Designing a minibinder for an archaeal S-adenosylmethionine decarboxylase

The target is S-adenosylmethionine decarboxylase from Archaea, with this sequence: MYFQTVILYCQVNEIPTPQEAESLLLQISERLSLIAIAPPEVFIYPHPERAYLIILPIGQSHLSFETWPETRTIRILIDSCKEIDVSILKEEIVKYFSTQTLKIEEMVTRWP

Our starting minibinder is: GKMSKRELRLLKQFHRQQKRVRKTLKKMLKEAGGNDEEIKDLIDEAEDLIDEMQEWIDDGENGSENYDPKEYKKLMKRVAKVARKIARILQ

Predicted structure:
Amino acid sequence: MYFQTVILYCQVNEIPTPQEAESLLLQISERLSLIAIAPPEVFIYPHPERAYLIILPIGQSHLSFETWPETRTIRILIDSCKEIDVSILKEEIVKYFSTQTLKIEEMVTRWP
Amino acid sequence: GKMSKRELRLLKQFHRQQKRVRKTLKKMLKEAGGNDEEIKDLIDEAEDLIDEMQEWIDDGENGSENYDPKEYKKLMKRVAKVARKIARILQ
Repeated sequence: MYFQTVILYCQVNEIPTPQEAESLLLQISERLSLIAIAPPEVFIYPHPERAYLIILPIGQSHLSFETWPETRTIRILIDSCKEIDVSILKEEIVKYFSTQTLKIEEMVTRWP
Repeated sequence: GKMSKRELRLLKQFHRQQKRVRKTLKKMLKEAGGNDEEIKDLIDEAEDLIDEMQEWIDDGENGSENYDPKEYKKLMKRVAKVARKIARILQ
């Protein structure tokens, strides 16, 4: 069984609103040919002020979008049982945020 | 009441997804020689849902006051159910 986890960290000039991030996450899922199987869900943290988590369930996995306003950081996590084209993810993020400050971590496992 | 901007945006994004997966299902049916009843049924479900979603989108864009949030929630549950069926087939 194939498993892939992709984590992207990005420092941005302005943290998107939850609504903007919802739309972006669905756009990323579309570009990666993933199938969202439920509407995204937004969780707003009480601290730090208005940091949030968005979870988008996809076929047999999920995407998430988290923010840290204090450092203007976003983190996108993709768990997938299908191969993820990381270059597409990077392209979407660089295009959306017009940024070059990013880091991508990737883990691929076959089990058993 | 009126459909919220968020509800309309999500509906549009899932409508686009539904059209994309219908296209993929039609390609799979063609590659199977037109002879897969499960795929045919899913295409029919997808087409019905696409048409219904378009009607809701049109109403939301026109500011219809006939919006019922309970019915919107039922529609989105159907969208999710059909998406799960299709994801199982395409995986």

All the structures and effects on binding you will meet here come from computation, with no experiment behind them.

1. Taking the starting binder as our baseline, we change Q to M at position 17 and V to I at position 21, both in helix 1. Predicted affinity is far lower. Q17 rests against target I35 and A36 and hydrogen-bonds to the A36 backbone, whereas methionine keeps only the A36 packing. I21 just grazes I35, which valine meets properly. Either change could be responsible.

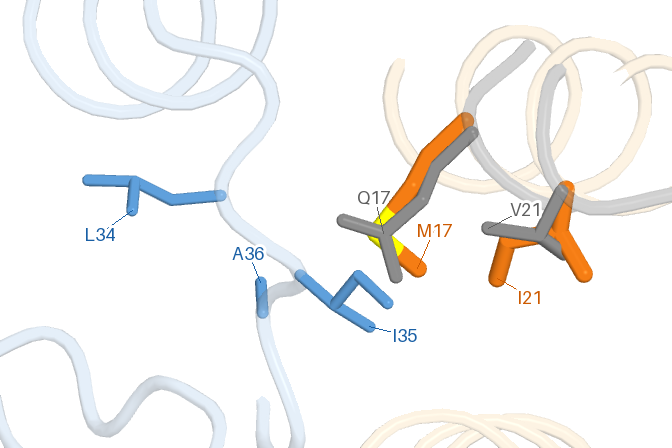
Q17M and V21I beside target L34, I35 and A36, with old side chains gray, new ones orange and target residues blue. Only one of the repeated predictions is pictured each time, with dashes for its possible hydrogen bonds; the discussion ignores those that don't recur across predictions.

2. Next is R to F at position 9, in helix 1, which is predicted to be tolerated. Arginine contacts target Q19 and forms a salt bridge with E22, while phenylalanine lies against target S23 and L26. The new packing may offset the lost charge pair. We keep the baseline.

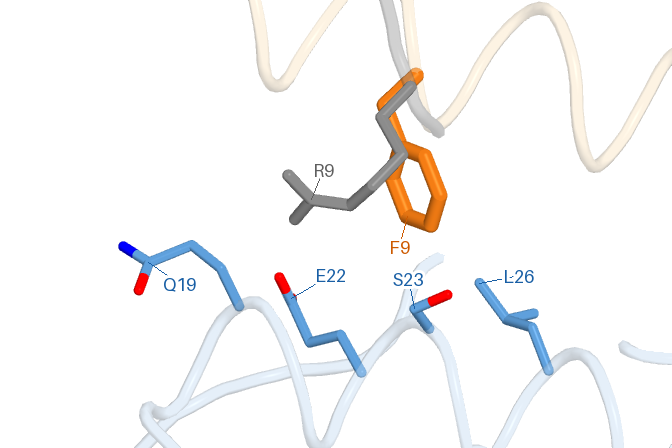
R9F with target Q19, E22, S23 and L26.

3. With F to Y at position 14, also in helix 1, the candidate is predicted to bind worse. F14 sits among target L26, A36, A38 and P39. Tyrosine keeps the first two and hydrogen-bonds to the A38 backbone, but gives up packing against A38 and P39. This nonpolar patch probably accommodates a hydroxyl poorly.

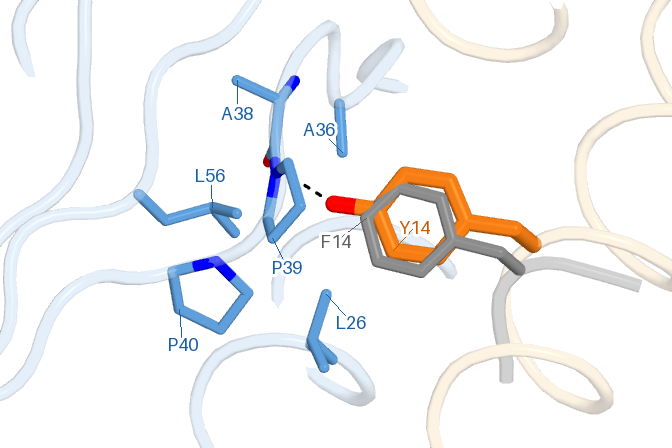
F14Y with target L26, A36, A38, P39, P40 and L56.

4. Changing Q to E at position 17 is predicted to be highly damaging. Glutamate is modelled with the same contacts to target I35 and A36, hydrogen bond included, so those do not explain the drop. One possibility is the cost of holding a charge against nonpolar residues. Binder Q13 and R20 also lose contacts.

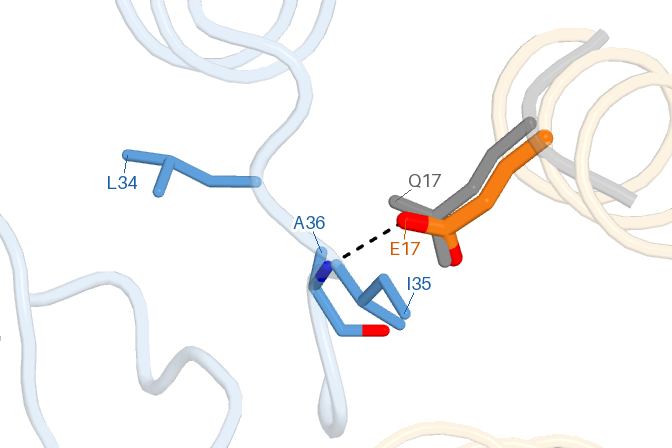
Q17E with target L34, I35 and A36.

5. We try L to F at position 10, in helix 1, and predicted affinity decreases. Leucine touches target P40, and the ring adds E22, L26 and P39. Meanwhile binder F14 loses L26, and binder Q13 shifts its backbone hydrogen bond from target S23 to L26. The extra bulk may be displacing its neighbours.

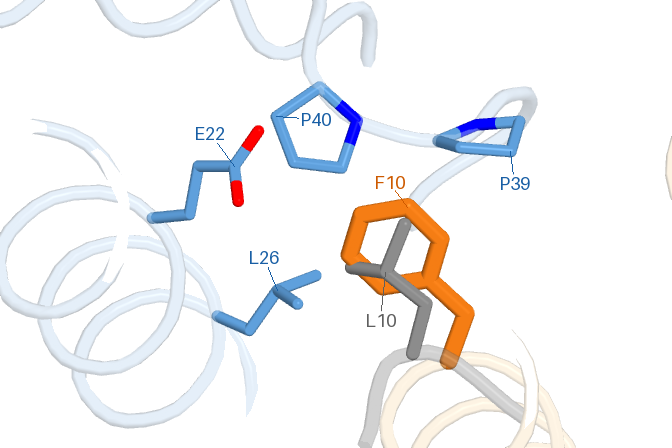
L10F with target E22, L26, P39 and P40.

6. Changing H to N at position 15 leaves predicted affinity about level. Although this position is in helix 1, neither side chain makes a lasting contact with the target, which fits the result. The baseline stays.

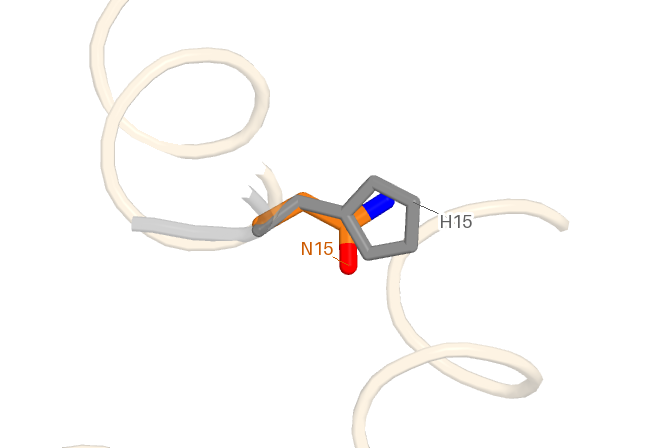
H15N, with no target residue near enough to draw.

7. Here we combine L to V at position 10 with A to M at position 83, in helix 3. The pair is far inferior by the score. The shorter valine lets go of target P40 and only brushes P39. Methionine keeps alanine's contact with target I37 and adds I35. Lost reach or added crowding could each be the cause.

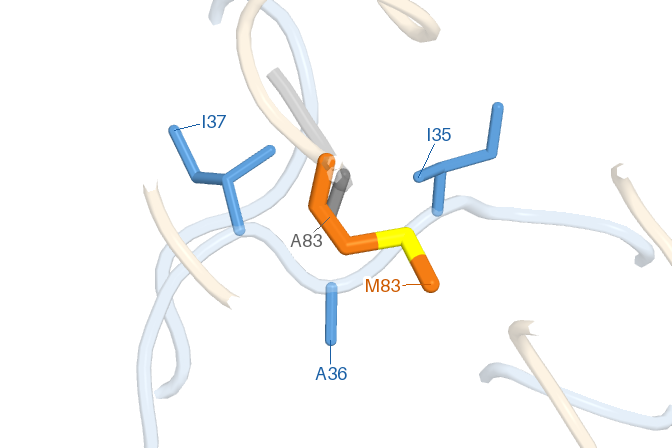
A83M with target I35, A36 and I37.

8. Changing A to I at position 80, in helix 3, is predicted to be neutral. Alanine hardly reaches target I37 and A38, while isoleucine settles against both and P39. However, binder F14 loses A38 and binder A83 loses I37, so gains and losses may cancel. We keep alanine.

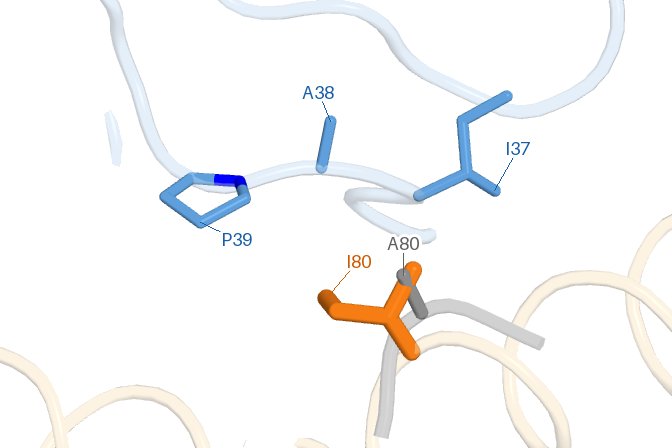
A80I with target I37, A38 and P39.

9. With R to L at position 6, early in helix 1, predicted affinity is lower. The salt bridge to target E22 gives way to a contact with target Q19. That suggests this charge pair is harder to replace than the one at position 9.

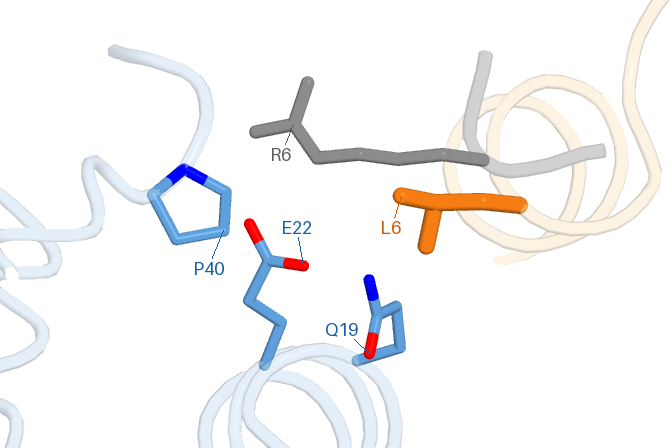
R6L with target Q19, E22 and P40.

10. Now we pair R to E at position 6 with I to V at position 86, in helix 3. The candidate is predicted to bind much worse. E6 touches target Q19, and the salt bridge to E22 is gone. Both side chains at 86 only skim target I35. Placing an acid near another acid is the likelier cause, though the changes are not separated.

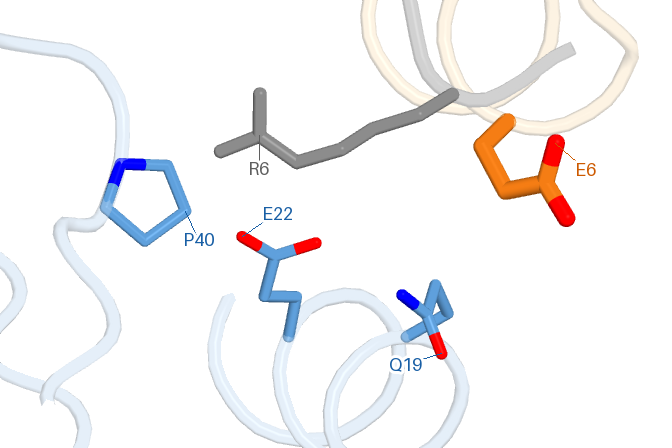
R6E with target Q19, E22 and P40.

11. Changing F to L at position 14 is predicted to be tolerated. Leucine only grazes target L26 and A36 and loses A38 and P39, while binder R20 takes over R16's salt bridge with target E30. Set beside tyrosine, this suggests that being nonpolar matters more here than filling the space. We retain F14.

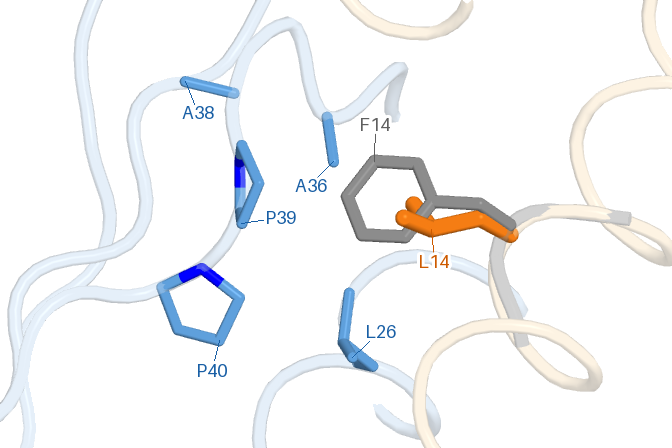
F14L with target L26, A36, A38, P39 and P40.

12. We change Q to N at position 17, and predicted affinity decreases sharply. Asparagine keeps the amide but is one carbon shorter. It makes only glancing contact with target L34, I35 and A36, and the backbone hydrogen bond disappears. Taken with glutamate, this suggests the site needs both glutamine's length and its neutral amide.

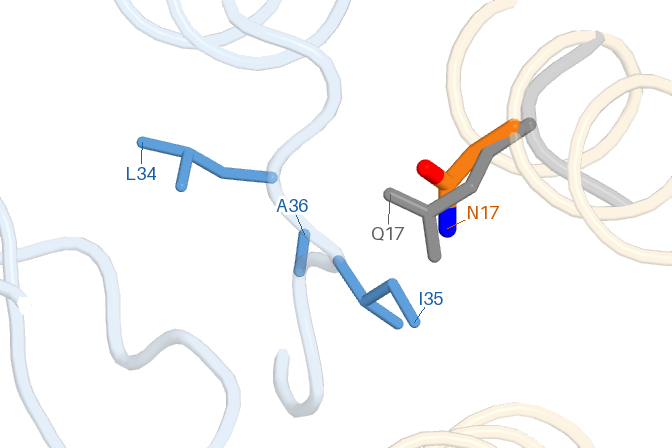
Q17N with target L34, I35 and A36.

13. Changing T to E at position 24, in helix 1, is predicted to be advantageous. Threonine has no consistent target contact, and glutamate only brushes target S33. The salt bridge with target E30 passes from binder R16 to R20, with R16 still touching E30. The benefit may be indirect, since E24 lies one turn from R20 and could help position it. This becomes the baseline.

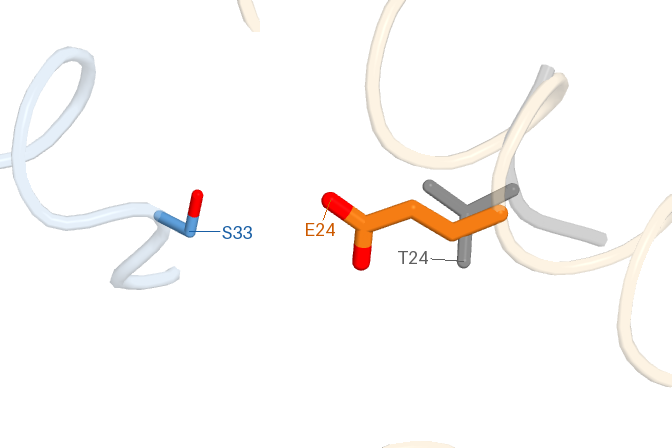
T24E with target S33.

14. With A to Y at position 80, predicted affinity increases. The ring covers target I37, A38 and P39, a loop that alanine scarcely reaches, while binder F14 gives up A38 and P39. Isoleucine reached the same residues without benefit, so something specific to tyrosine seems to count. We carry Y80 forward alongside E24.

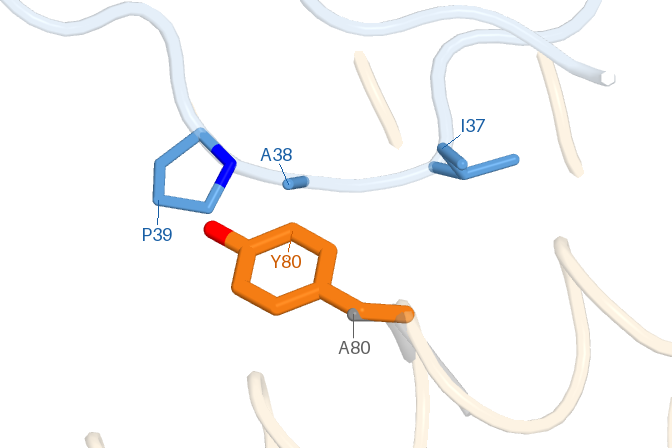
A80Y with target I37, A38 and P39.

15. Changing Y to F at position 80 is inferior by the score. Both rings lie against target I37, A38 and P39, and binder Q13 and R16 each lose a contact. The hydroxyl appears to matter, but no hydrogen bond from it to the target is seen, so the reason remains open.

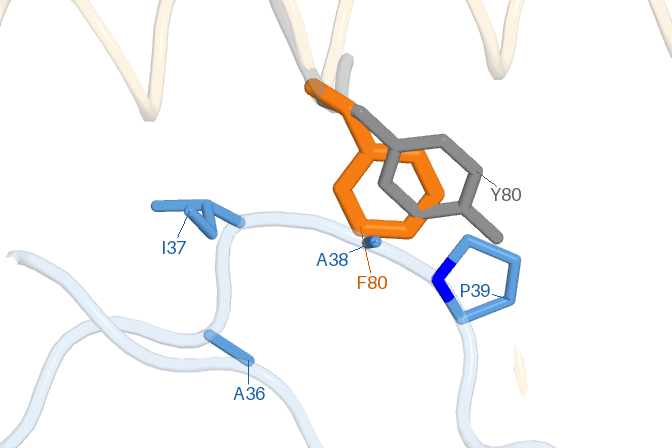
Y80F with target A36, I37, A38 and P39.

16. We make two changes in helix 1, L to K at position 10 and Q to D at position 13. Together they are predicted to be damaging. Lysine only skims target P39 and P40, loosening leucine's hold on P40. Aspartate keeps target L26 but loses glutamine's packing and hydrogen bonds with S23. Both put charge beside nonpolar surface, and either may be costly.

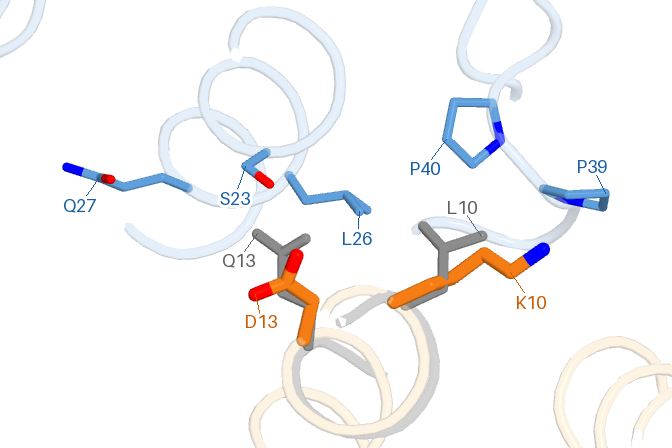
Q13D and L10K with target S23, L26, Q27, P39 and P40.

17. This candidate has Q to F at position 13 and R to K at position 84, in helix 3. It is superior by the score. F13 gives up the hydrogen bonds to target S23 and spans L26 and A36, as binder F14 releases L26. K84 touches target I37 just as arginine does, and binder R16 regains its salt bridge with target E30. The new nonpolar packing is a plausible cause, though neither change is tested alone. Both join the baseline.

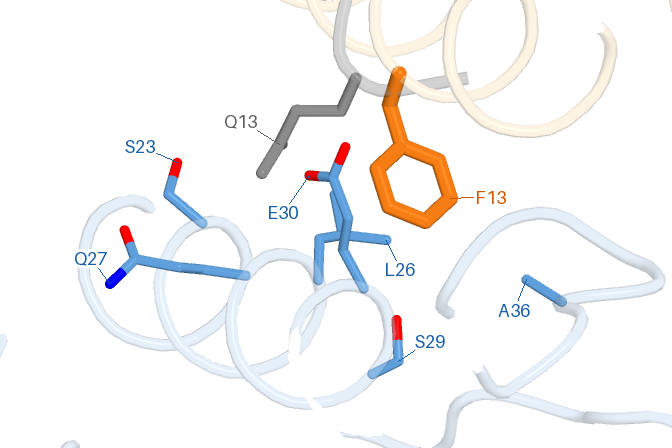
Q13F with target S23, L26, Q27, S29, E30 and A36.

18. With L to R at position 10 and F to I at position 14, the candidate is predicted to bind worse. R10 still touches target P40, and adds a hydrogen bond to its backbone and a salt bridge with E22. But binder R6 and R9, respectively, lose those same interactions, so they may simply be changing hands. I14 weakens the contact with target A36. We cannot divide the loss between the two.

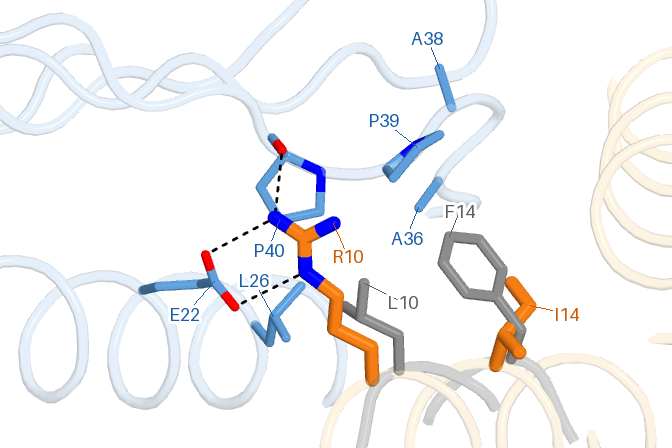
L10R and F14I with target E22, L26, A36, A38, P39 and P40.

19. Changing V to Y at position 21 leaves predicted affinity essentially unchanged. Both side chains lean on target I35, while binder R20 rearranges its hydrogen bonds. There seems to be room for a ring but little to gain, so valine stays.

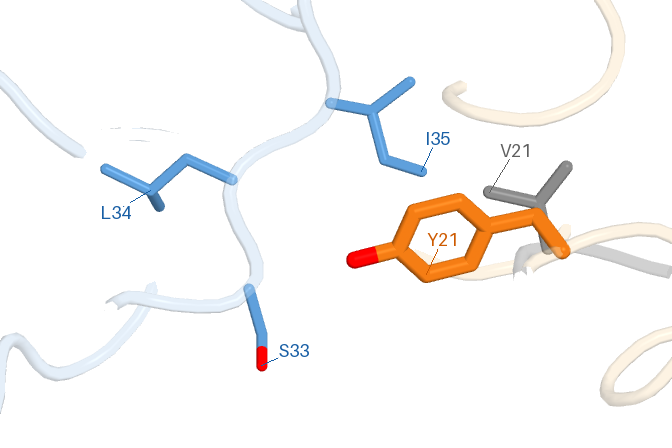
V21Y with target S33, L34 and I35.

The best design is therefore candidate 17, carrying F13, E24, Y80 and K84. It is predicted to bind far better than the start, with a confidently modelled interface. Its sequence is: GKMSKRELRLLKFFHRQQKRVRKELKKMLKEAGGNDEEIKDLIDEAEDLIDEMQEWIDDGENGSENYDPKEYKKLMKRVYKVAKKIARILQ

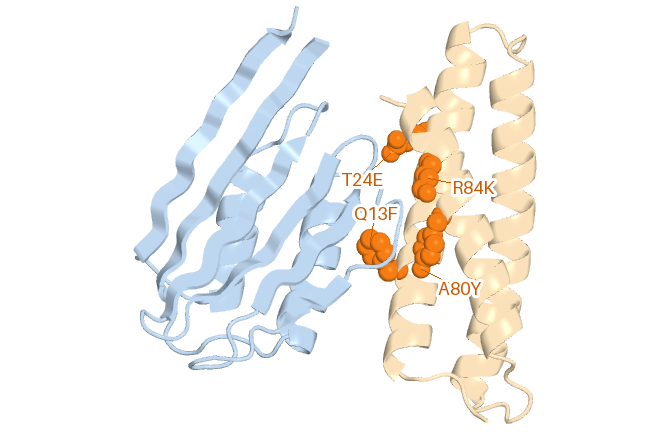
The final complex, with the target pale blue, the binder pale orange and side chains that differ from the start as orange spheres.

So what does this target want? The predictions favor covering its nonpolar surface, L26 and the loop from I35 to P40, with binder helices 1 and 3. The most demanding binder position appears to be 17, where glutamine reaches the target's A36 backbone. Around it they favor leucine at 10, a nonpolar F or L at 14, and tyrosine in particular at 80. Phenylalanine at 13 is favored too, though only in company with K84. Binder V21, A83, K84, A87 and L90 complete the cover over target I35 and I37.

At the edges, the predictions favor arginine at binder position 6, facing target E22, and glutamate at 24. Binder R16 pairs with target E30, and R20 bonds to the backbone of S33 and L34, though neither arginine is itself varied. Positions 9, 15 and 21 accept the single changes tried.

The predictions argue against shortening or charging position 17, adding a hydroxyl at 14, putting a ring at 10 and removing the positive charge at 6. They also favor judging each new contact by what the neighbouring side chains give up for it.